Mutations in a nanobody against a Campylobacter Rha family transcriptional regulator

The starting design is a 125-residue nanobody modelled against a Rha family transcriptional regulator from Campylobacter sp., possibly a single domain of that protein. All structures and binding outcomes here are computed, and none comes from an assay.

Target: MSKFIVEYDGTPSVSHTIIAQNTDNEVSSVKRLIDNHLSDFEEFGVLGFEIVKPLNTELGGRPSKIYYLNKPQATLLLA

Starting nanobody: DVQLVESGGGSVQAGGSLRLSCAASGKTDSLYILGWFRQAPGKEREGVAAGTTVSGRTYYADSVKGRFTVSLDNAENTVYLQMNSLKPEDTALYYCAASLRGPFNPFAPKNYDYWGQGTQVTVSS

This is the structural model for those sequences.
Amino acid sequence: MSKFIVEYDGTPSVSHTIIAQNTDNEVSSVKRLIDNHLSDFEEFGVLGFEIVKPLNTELGGRPSKIYYLNKPQATLLLA
Amino acid sequence: DVQLVESGGGSVQAGGSLRLSCAASGKTDSLYILGWFRQAPGKEREGVAAGTTVSGRTYYADSVKGRFTVSLDNAENTVYLQMNSLKPEDTALYYCAASLRGPFNPFAPKNYDYWGQGTQVTVSS
């Protein structure tokens, strides 16, 4: 099913959290890979991401990113 | 939170140059993208140029490509817009804008949370 594709800012995209789930990888490991190669992903356009707080923000405090990758960016991540 | 203050606007004849500055203050270390927008009377606000703070990659609207250059000075929390070969149609109120998040479209005003008050650029023929 194409439930993995969402629209972010008018662009079909896949979140890094969905990619992690469907590749049996830790979400944090996938995010770190993107964070460490930002300029490579930006070659295929401005990065799409939102800043969200965890459900229990009182304990953690730090906001987190959810990356939304367009098709070439998602292809780069999976390579 | 974040405050943006533009400067450097003014009047110039066609073919001239101006350099706009945007000083950012407050919680600036989380900003991802800074953009320049402009609005002429009776027209919608449009994106002109933008730069990302992490890689420094820059993006330009087709109407200004080759004439305008955006640059970021992360040490001074300042973004610049060098405008060369100015035309009367560049006349507008120019705004600096910033966002914590990553928009795919850096030229859409709705994607930016922080705005300056604007600086006027007037280009006479």

Numbering is sequential along each chain, not by an antibody scheme. The nanobody's CDR1 and CDR2 surround the target's helical Glu42 and nearby Val46, while CDR3 lies along target residues Leu47 to Phe49 and reaches Tyr8 and Asp9. Each mutant is made from, and compared with, the current lead, initially this design.

1. Y32W/R57Q/N105F is expected to hurt binding badly and yields no reliable pose. In the lead, Tyr32 hydrogen-bonds to the target's Glu42 and Leu47 backbone, Arg57 rests against target Glu42 and Glu43, and the Asn105 backbone bonds to target Asp9. Losing the tyrosine hydroxyl may matter, though the mutations cannot be separated.

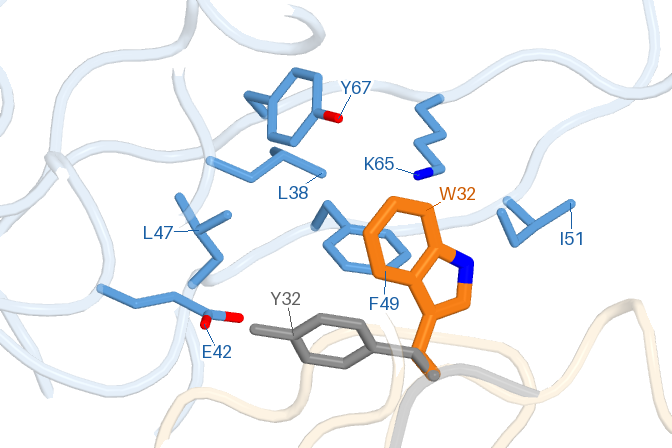
Y32W overlaid on the earlier pose near target Glu42, Leu47 and Phe49, with the old side chain gray, the new one orange and target residues blue. Throughout, dashed lines are the polar contacts of just the one model drawn; some don't hold up in repeat predictions, and the text doesn't count them.

2. Y59E/R101G is also expected to hurt severely, leaving the pose uncertain. Tyr59 covers the target's Val46, whereas Arg101 only grazes the target. Glutamate would put a charge beside that hydrophobic residue and near the target's acidic Glu42, a plausible penalty.

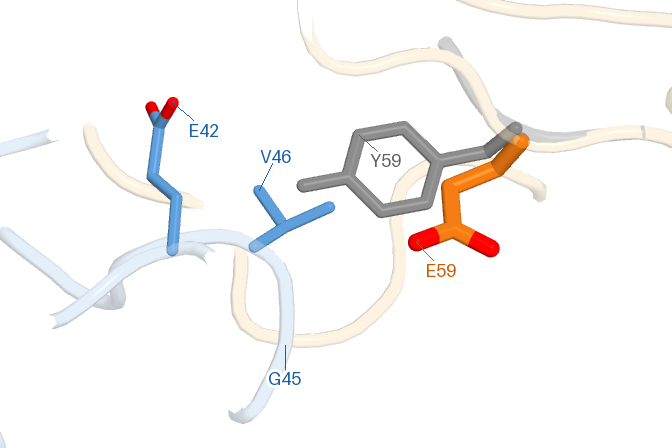
Y59E overlaid on the earlier pose near target Glu42, Gly45 and Val46.

3. Y59L/F104I is expected to make little difference, and the lead stands. Leu59 still covers target Val46. Ile104 keeps the backbone bond to target Asp9 and touches Tyr8, Thr11 and Gly48, but lacks phenylalanine's wider reach. New CDR2 contacts with target Glu42 and Gly45 may offset this.

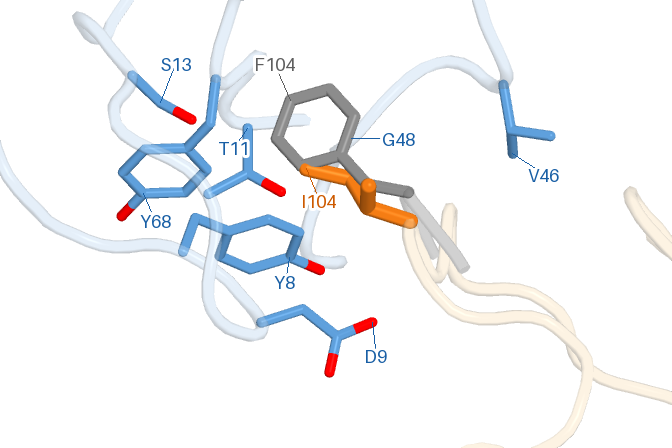
F104I among target Tyr8, Asp9, Thr11 and Gly48.

4. R57N/P103W is expected to help and becomes the current lead. Asn57 trades arginine's packing for a hydrogen bond to the target's Glu42 backbone, and the binder's Val54 and Ser55 gain contacts with Glu42. Pro103 lay against target Val46; Trp103 instead meets Tyr8 and Asp9 and bonds backbone to backbone with Leu47. Proline has no amide hydrogen to donate, so replacing it may permit this pairing.

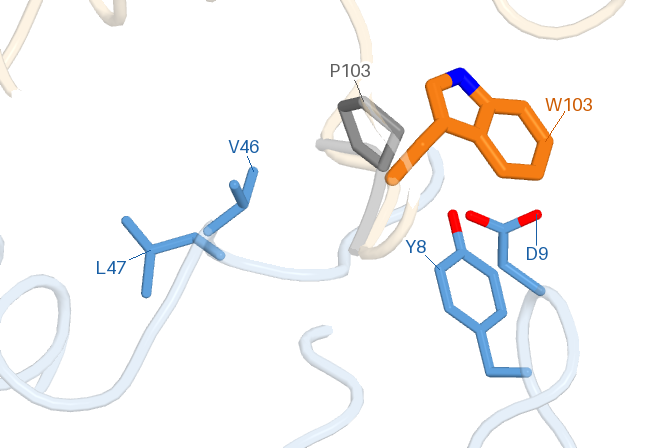
P103W beside target Tyr8, Asp9, Val46 and Leu47.

5. L100D/N105S/N111S is expected to hurt greatly, and no dependable pose emerges. The Asn105 backbone and Asn111 both bond to target Asp9, which the shorter Ser111 may not reach. Asp100 also adds negative charge where leucine brushed target Phe49 and Ile51.

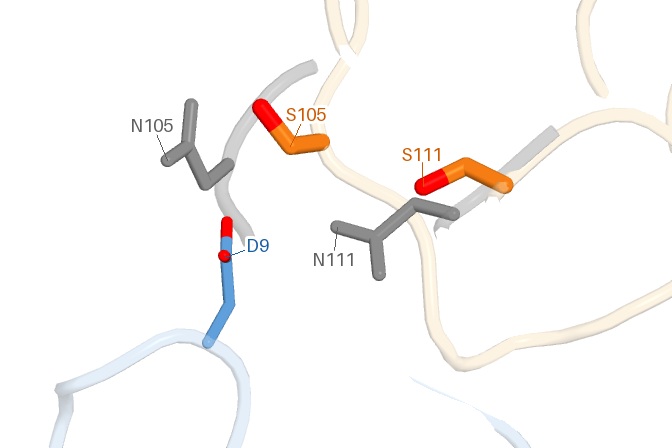
N105S and N111S near target Asp9.

6. N57R/L100Y is expected to hurt and is dropped. Arg57 bonds to target Ser39 and again lies against Glu42 and Glu43, but Asn57's bond to the Glu42 backbone disappears, as do the contacts Val54 and Ser55 had gained. Tyr100 only skims target Phe49. This partial reversal of mutant 4 suggests, without isolating it, that asparagine suits position 57 better.

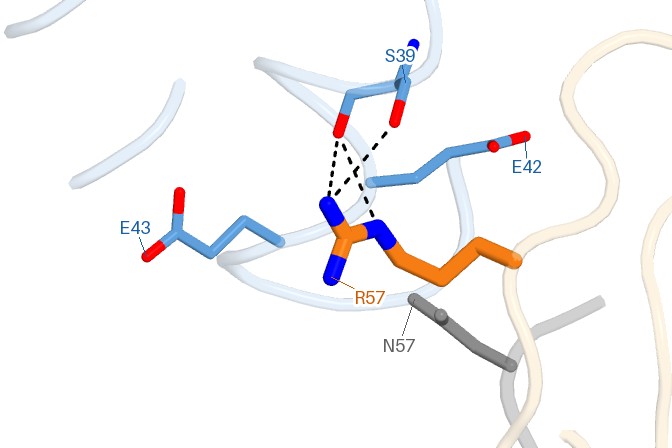
N57R beside target Ser39, Glu42 and Glu43.

7. L100K/W103R is expected to help, making it the new lead. Arg103 retains tryptophan's packing and its backbone pairing with target Leu47, and adds a hydrogen bond to Tyr8 and a salt bridge to Glu50. Lys100 hardly meets target Phe49. Both mutations add positive charge, which may suit this acidic surface.

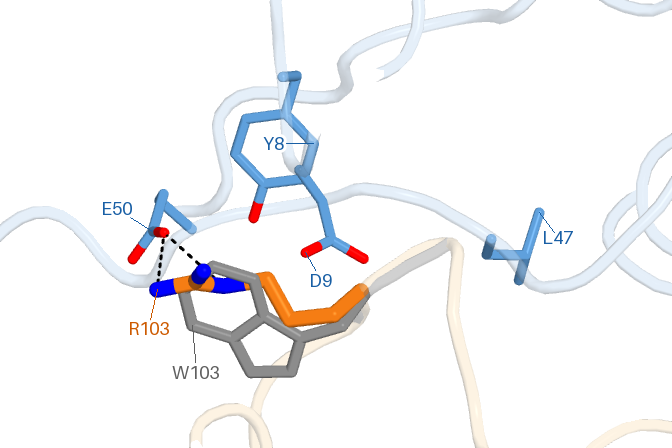
W103R among target Tyr8, Asp9, Leu47 and Glu50.

8. T52Y/R101K/R103Y is expected to hurt sharply, with no trustworthy pose. Tyr103 cannot keep the salt bridge to target Glu50, and Lys101 replaces a marginal contact. Since an aromatic residue has already been accommodated at 103, the likelier problem is bulky Tyr52, where a small threonine bonded to target Glu42.

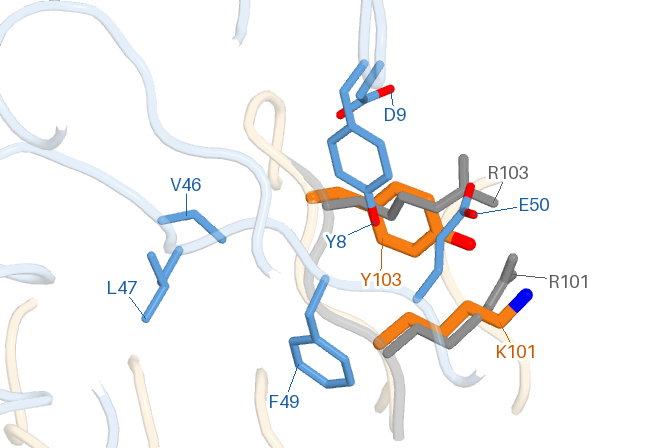
R103Y and R101K near target Tyr8, Asp9, Phe49 and Glu50.

9. For Y32L/N105Y/P106F, the mutations are expected to hurt heavily, and the pose is unresolved. Leucine cannot supply Tyr32's side-chain hydrogen bonding or its ring against target Val46 and Phe49. Large aromatics at 105 and 106 might also crowd CDR3 near target Asp9 and Val46.

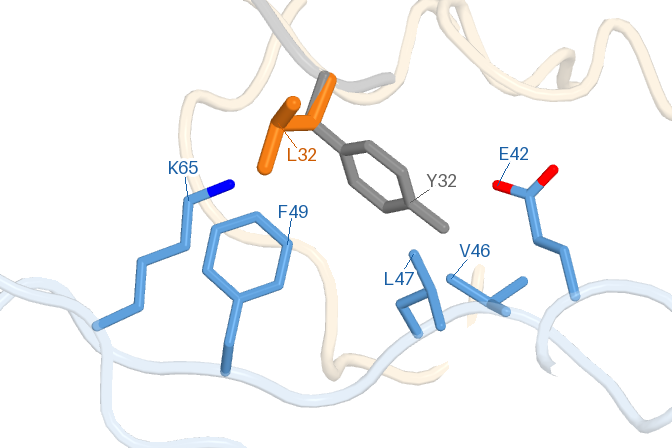
Y32L overlaid on the earlier pose near target Glu42, Val46, Leu47 and Phe49.

10. I33N/Y59F/G102S is expected to hurt a great deal and gives no firm pose. Ile33 grazes target Val46, and Tyr59 rests on it, as phenylalanine presumably could. The Gly102 backbone bonds to target Tyr8 and Phe49, so even a small side chain might disturb a close fit.

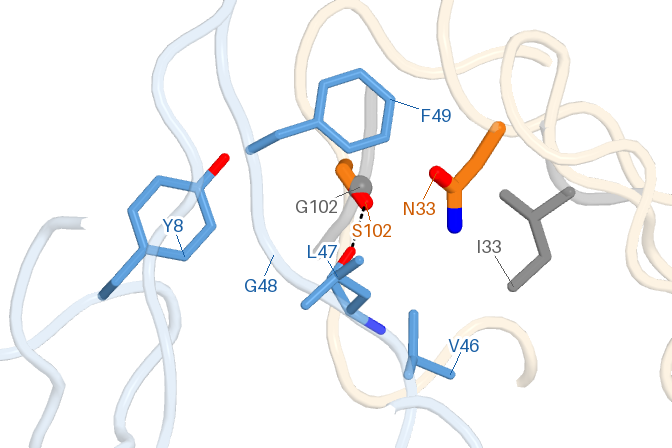
G102S and I33N near target Tyr8, Val46 and Phe49.

11. S99T/R103W is expected to help and takes over as lead. Trp103 keeps the packing on target Tyr8 and Asp9 and the Leu47 pairing, but gives up arginine's bonds to Tyr8 and Glu50. Neither residue at 99 makes steady target contact, although the binder's Ile33 now settles on target Val46. The contacts do not readily explain the gain.

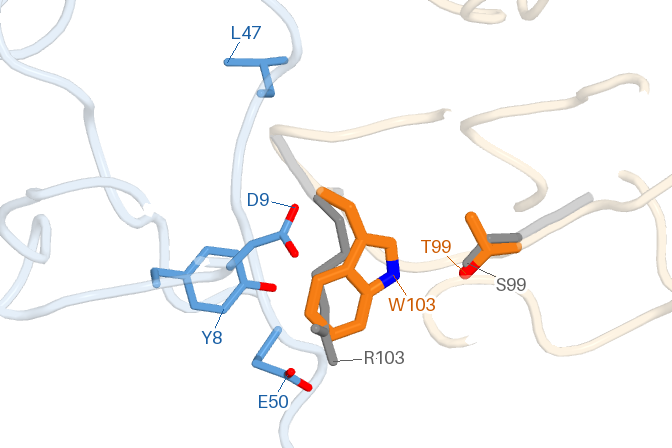
R103W and S99T, shown with target Tyr8, Asp9, Leu47 and Glu50.

12. R101G/P106V/A108P is expected to help and is carried forward. Gly101 forfeits the salt bridge that Arg101 makes to target Glu50 in the lead, and Lys110 loses its bridge to target Asp9. Val106 covers target Val46 as proline did, while position 108 remains without steady contact. The benefit may therefore lie in loop shape. R101G also appeared in mutant 2, which points to Y59E as the problem there, though the backgrounds differ.

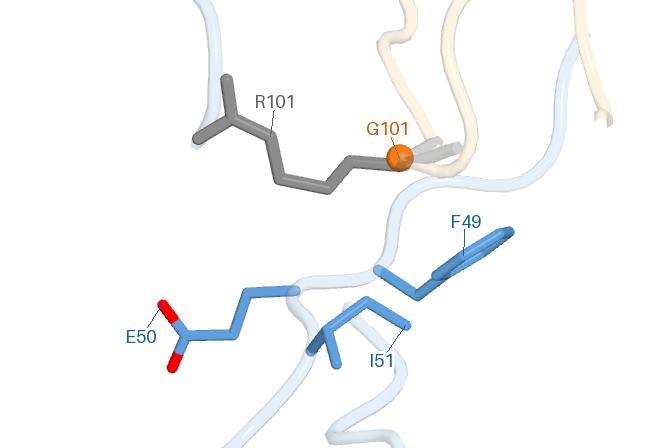
R101G beside target Phe49, Glu50 and Ile51.

13. T52I/S55E/F104L is expected to hurt markedly, with no settled pose. Thr52 and Ser55 both hydrogen-bond to target Glu42; isoleucine lacks a hydroxyl, and glutamate would face a like charge. Leu104 removes a ring lying against target Tyr8 and Thr11, although mutant 3 tolerated an aliphatic residue there.

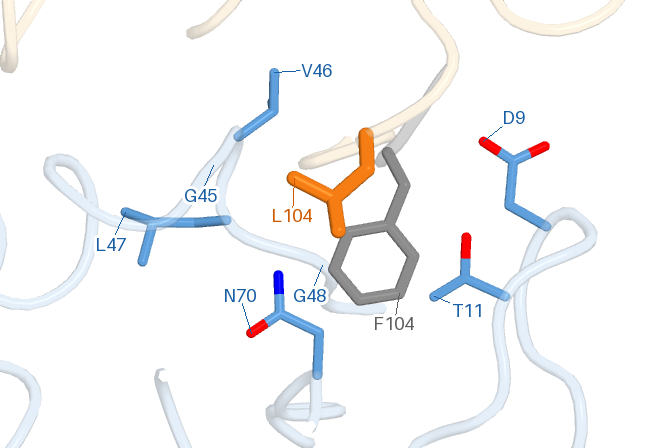
F104L overlaid on the earlier pose near target Asp9, Thr11, Gly48 and Asn70.

14. T52V/S55D is likewise expected to hurt badly and leaves the pose in doubt, this time with Phe104 intact. Valine matches threonine's shape without its hydroxyl, and aspartate brings negative charge toward target Glu42. Together they probably dismantle the hydrogen bonding around that carboxylate.

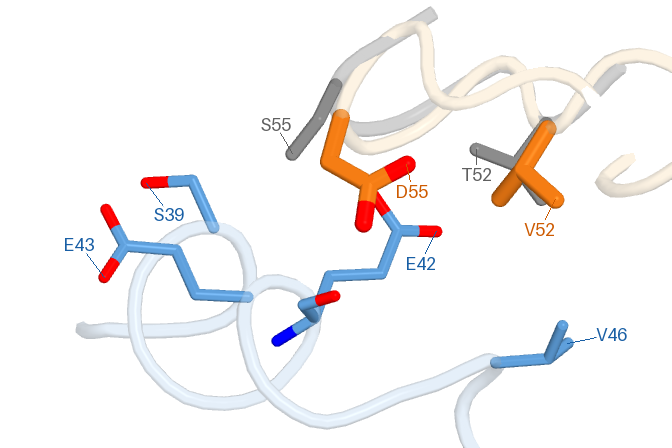
S55D and T52V overlaid on the earlier pose near target Ser39, Glu42 and Glu43.

15. With Y32M/N111G, the change is expected to hurt severely, and no convincing pose results. Methionine cannot reproduce Tyr32's hydrogen bond to target Glu42, and glycine removes the amide that Asn111 offers target Asp9. Either loss could be responsible.

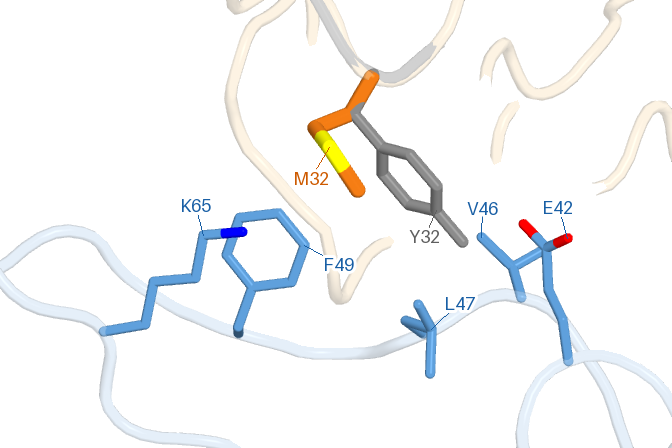
Y32M overlaid on the earlier pose near target Glu42, Val46, Leu47 and Phe49.

16. Y32L/Y59L is expected to hurt greatly, again without a reliable pose. Leu59 maintained contact with target Val46 in mutant 3, so suspicion falls on Leu32, which lacks the ring and hydroxyl that engage target Glu42, Leu47 and Phe49.

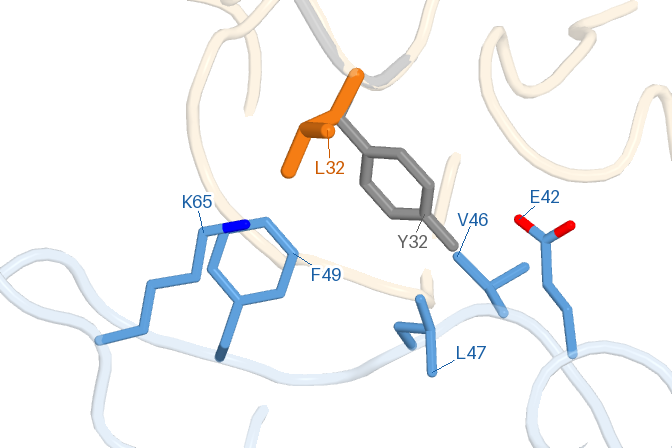
Y32L overlaid on the earlier pose beside target Glu42, Val46, Leu47 and Phe49.

The best design is mutant 12, which carries R57N/S99T/L100K/R101G/P103W/P106V/A108P. It is predicted to bind far better than the starting design, and its interface is modelled with confidence.

Final nanobody: DVQLVESGGGSVQAGGSLRLSCAASGKTDSLYILGWFRQAPGKEREGVAAGTTVSGNTYYADSVKGRFTVSLDNAENTVYLQMNSLKPEDTALYYCAATKGGWFNVFPPKNYDYWGQGTQVTVSS

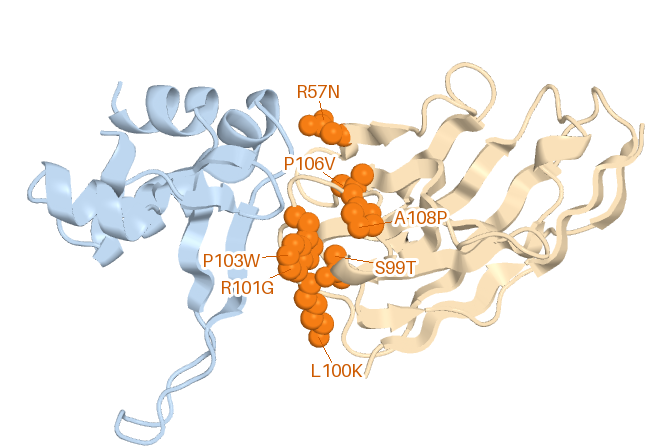
The final complex, with the target pale blue, the binder pale orange and side chains that differ from the start as orange spheres.

The predictions favor a binder that surrounds the target's Glu42 with neutral hydrogen-bond donors: Tyr32, Thr52 and Ser55, with Asn57 reaching its backbone. Target Val46 suits hydrophobic cover from binder positions 59 and 106. In CDR3, they favor Gly102 and a large residue, tryptophan or arginine, at 103, pairing with the backbones of target Phe49 and Leu47. A hydrophobic residue at 104 lies against target Tyr8 and Thr11, while Asn111 and the backbone at 104 and 105 hold target Asp9. Salt bridges to target Glu50 and Asp9 appear dispensable.

The predictions argue against replacing Tyr32, Thr52, Gly102 or Asn111, and against acidic residues at 55, 59 or 100. Each of these changes came with others, so its individual cost remains an inference.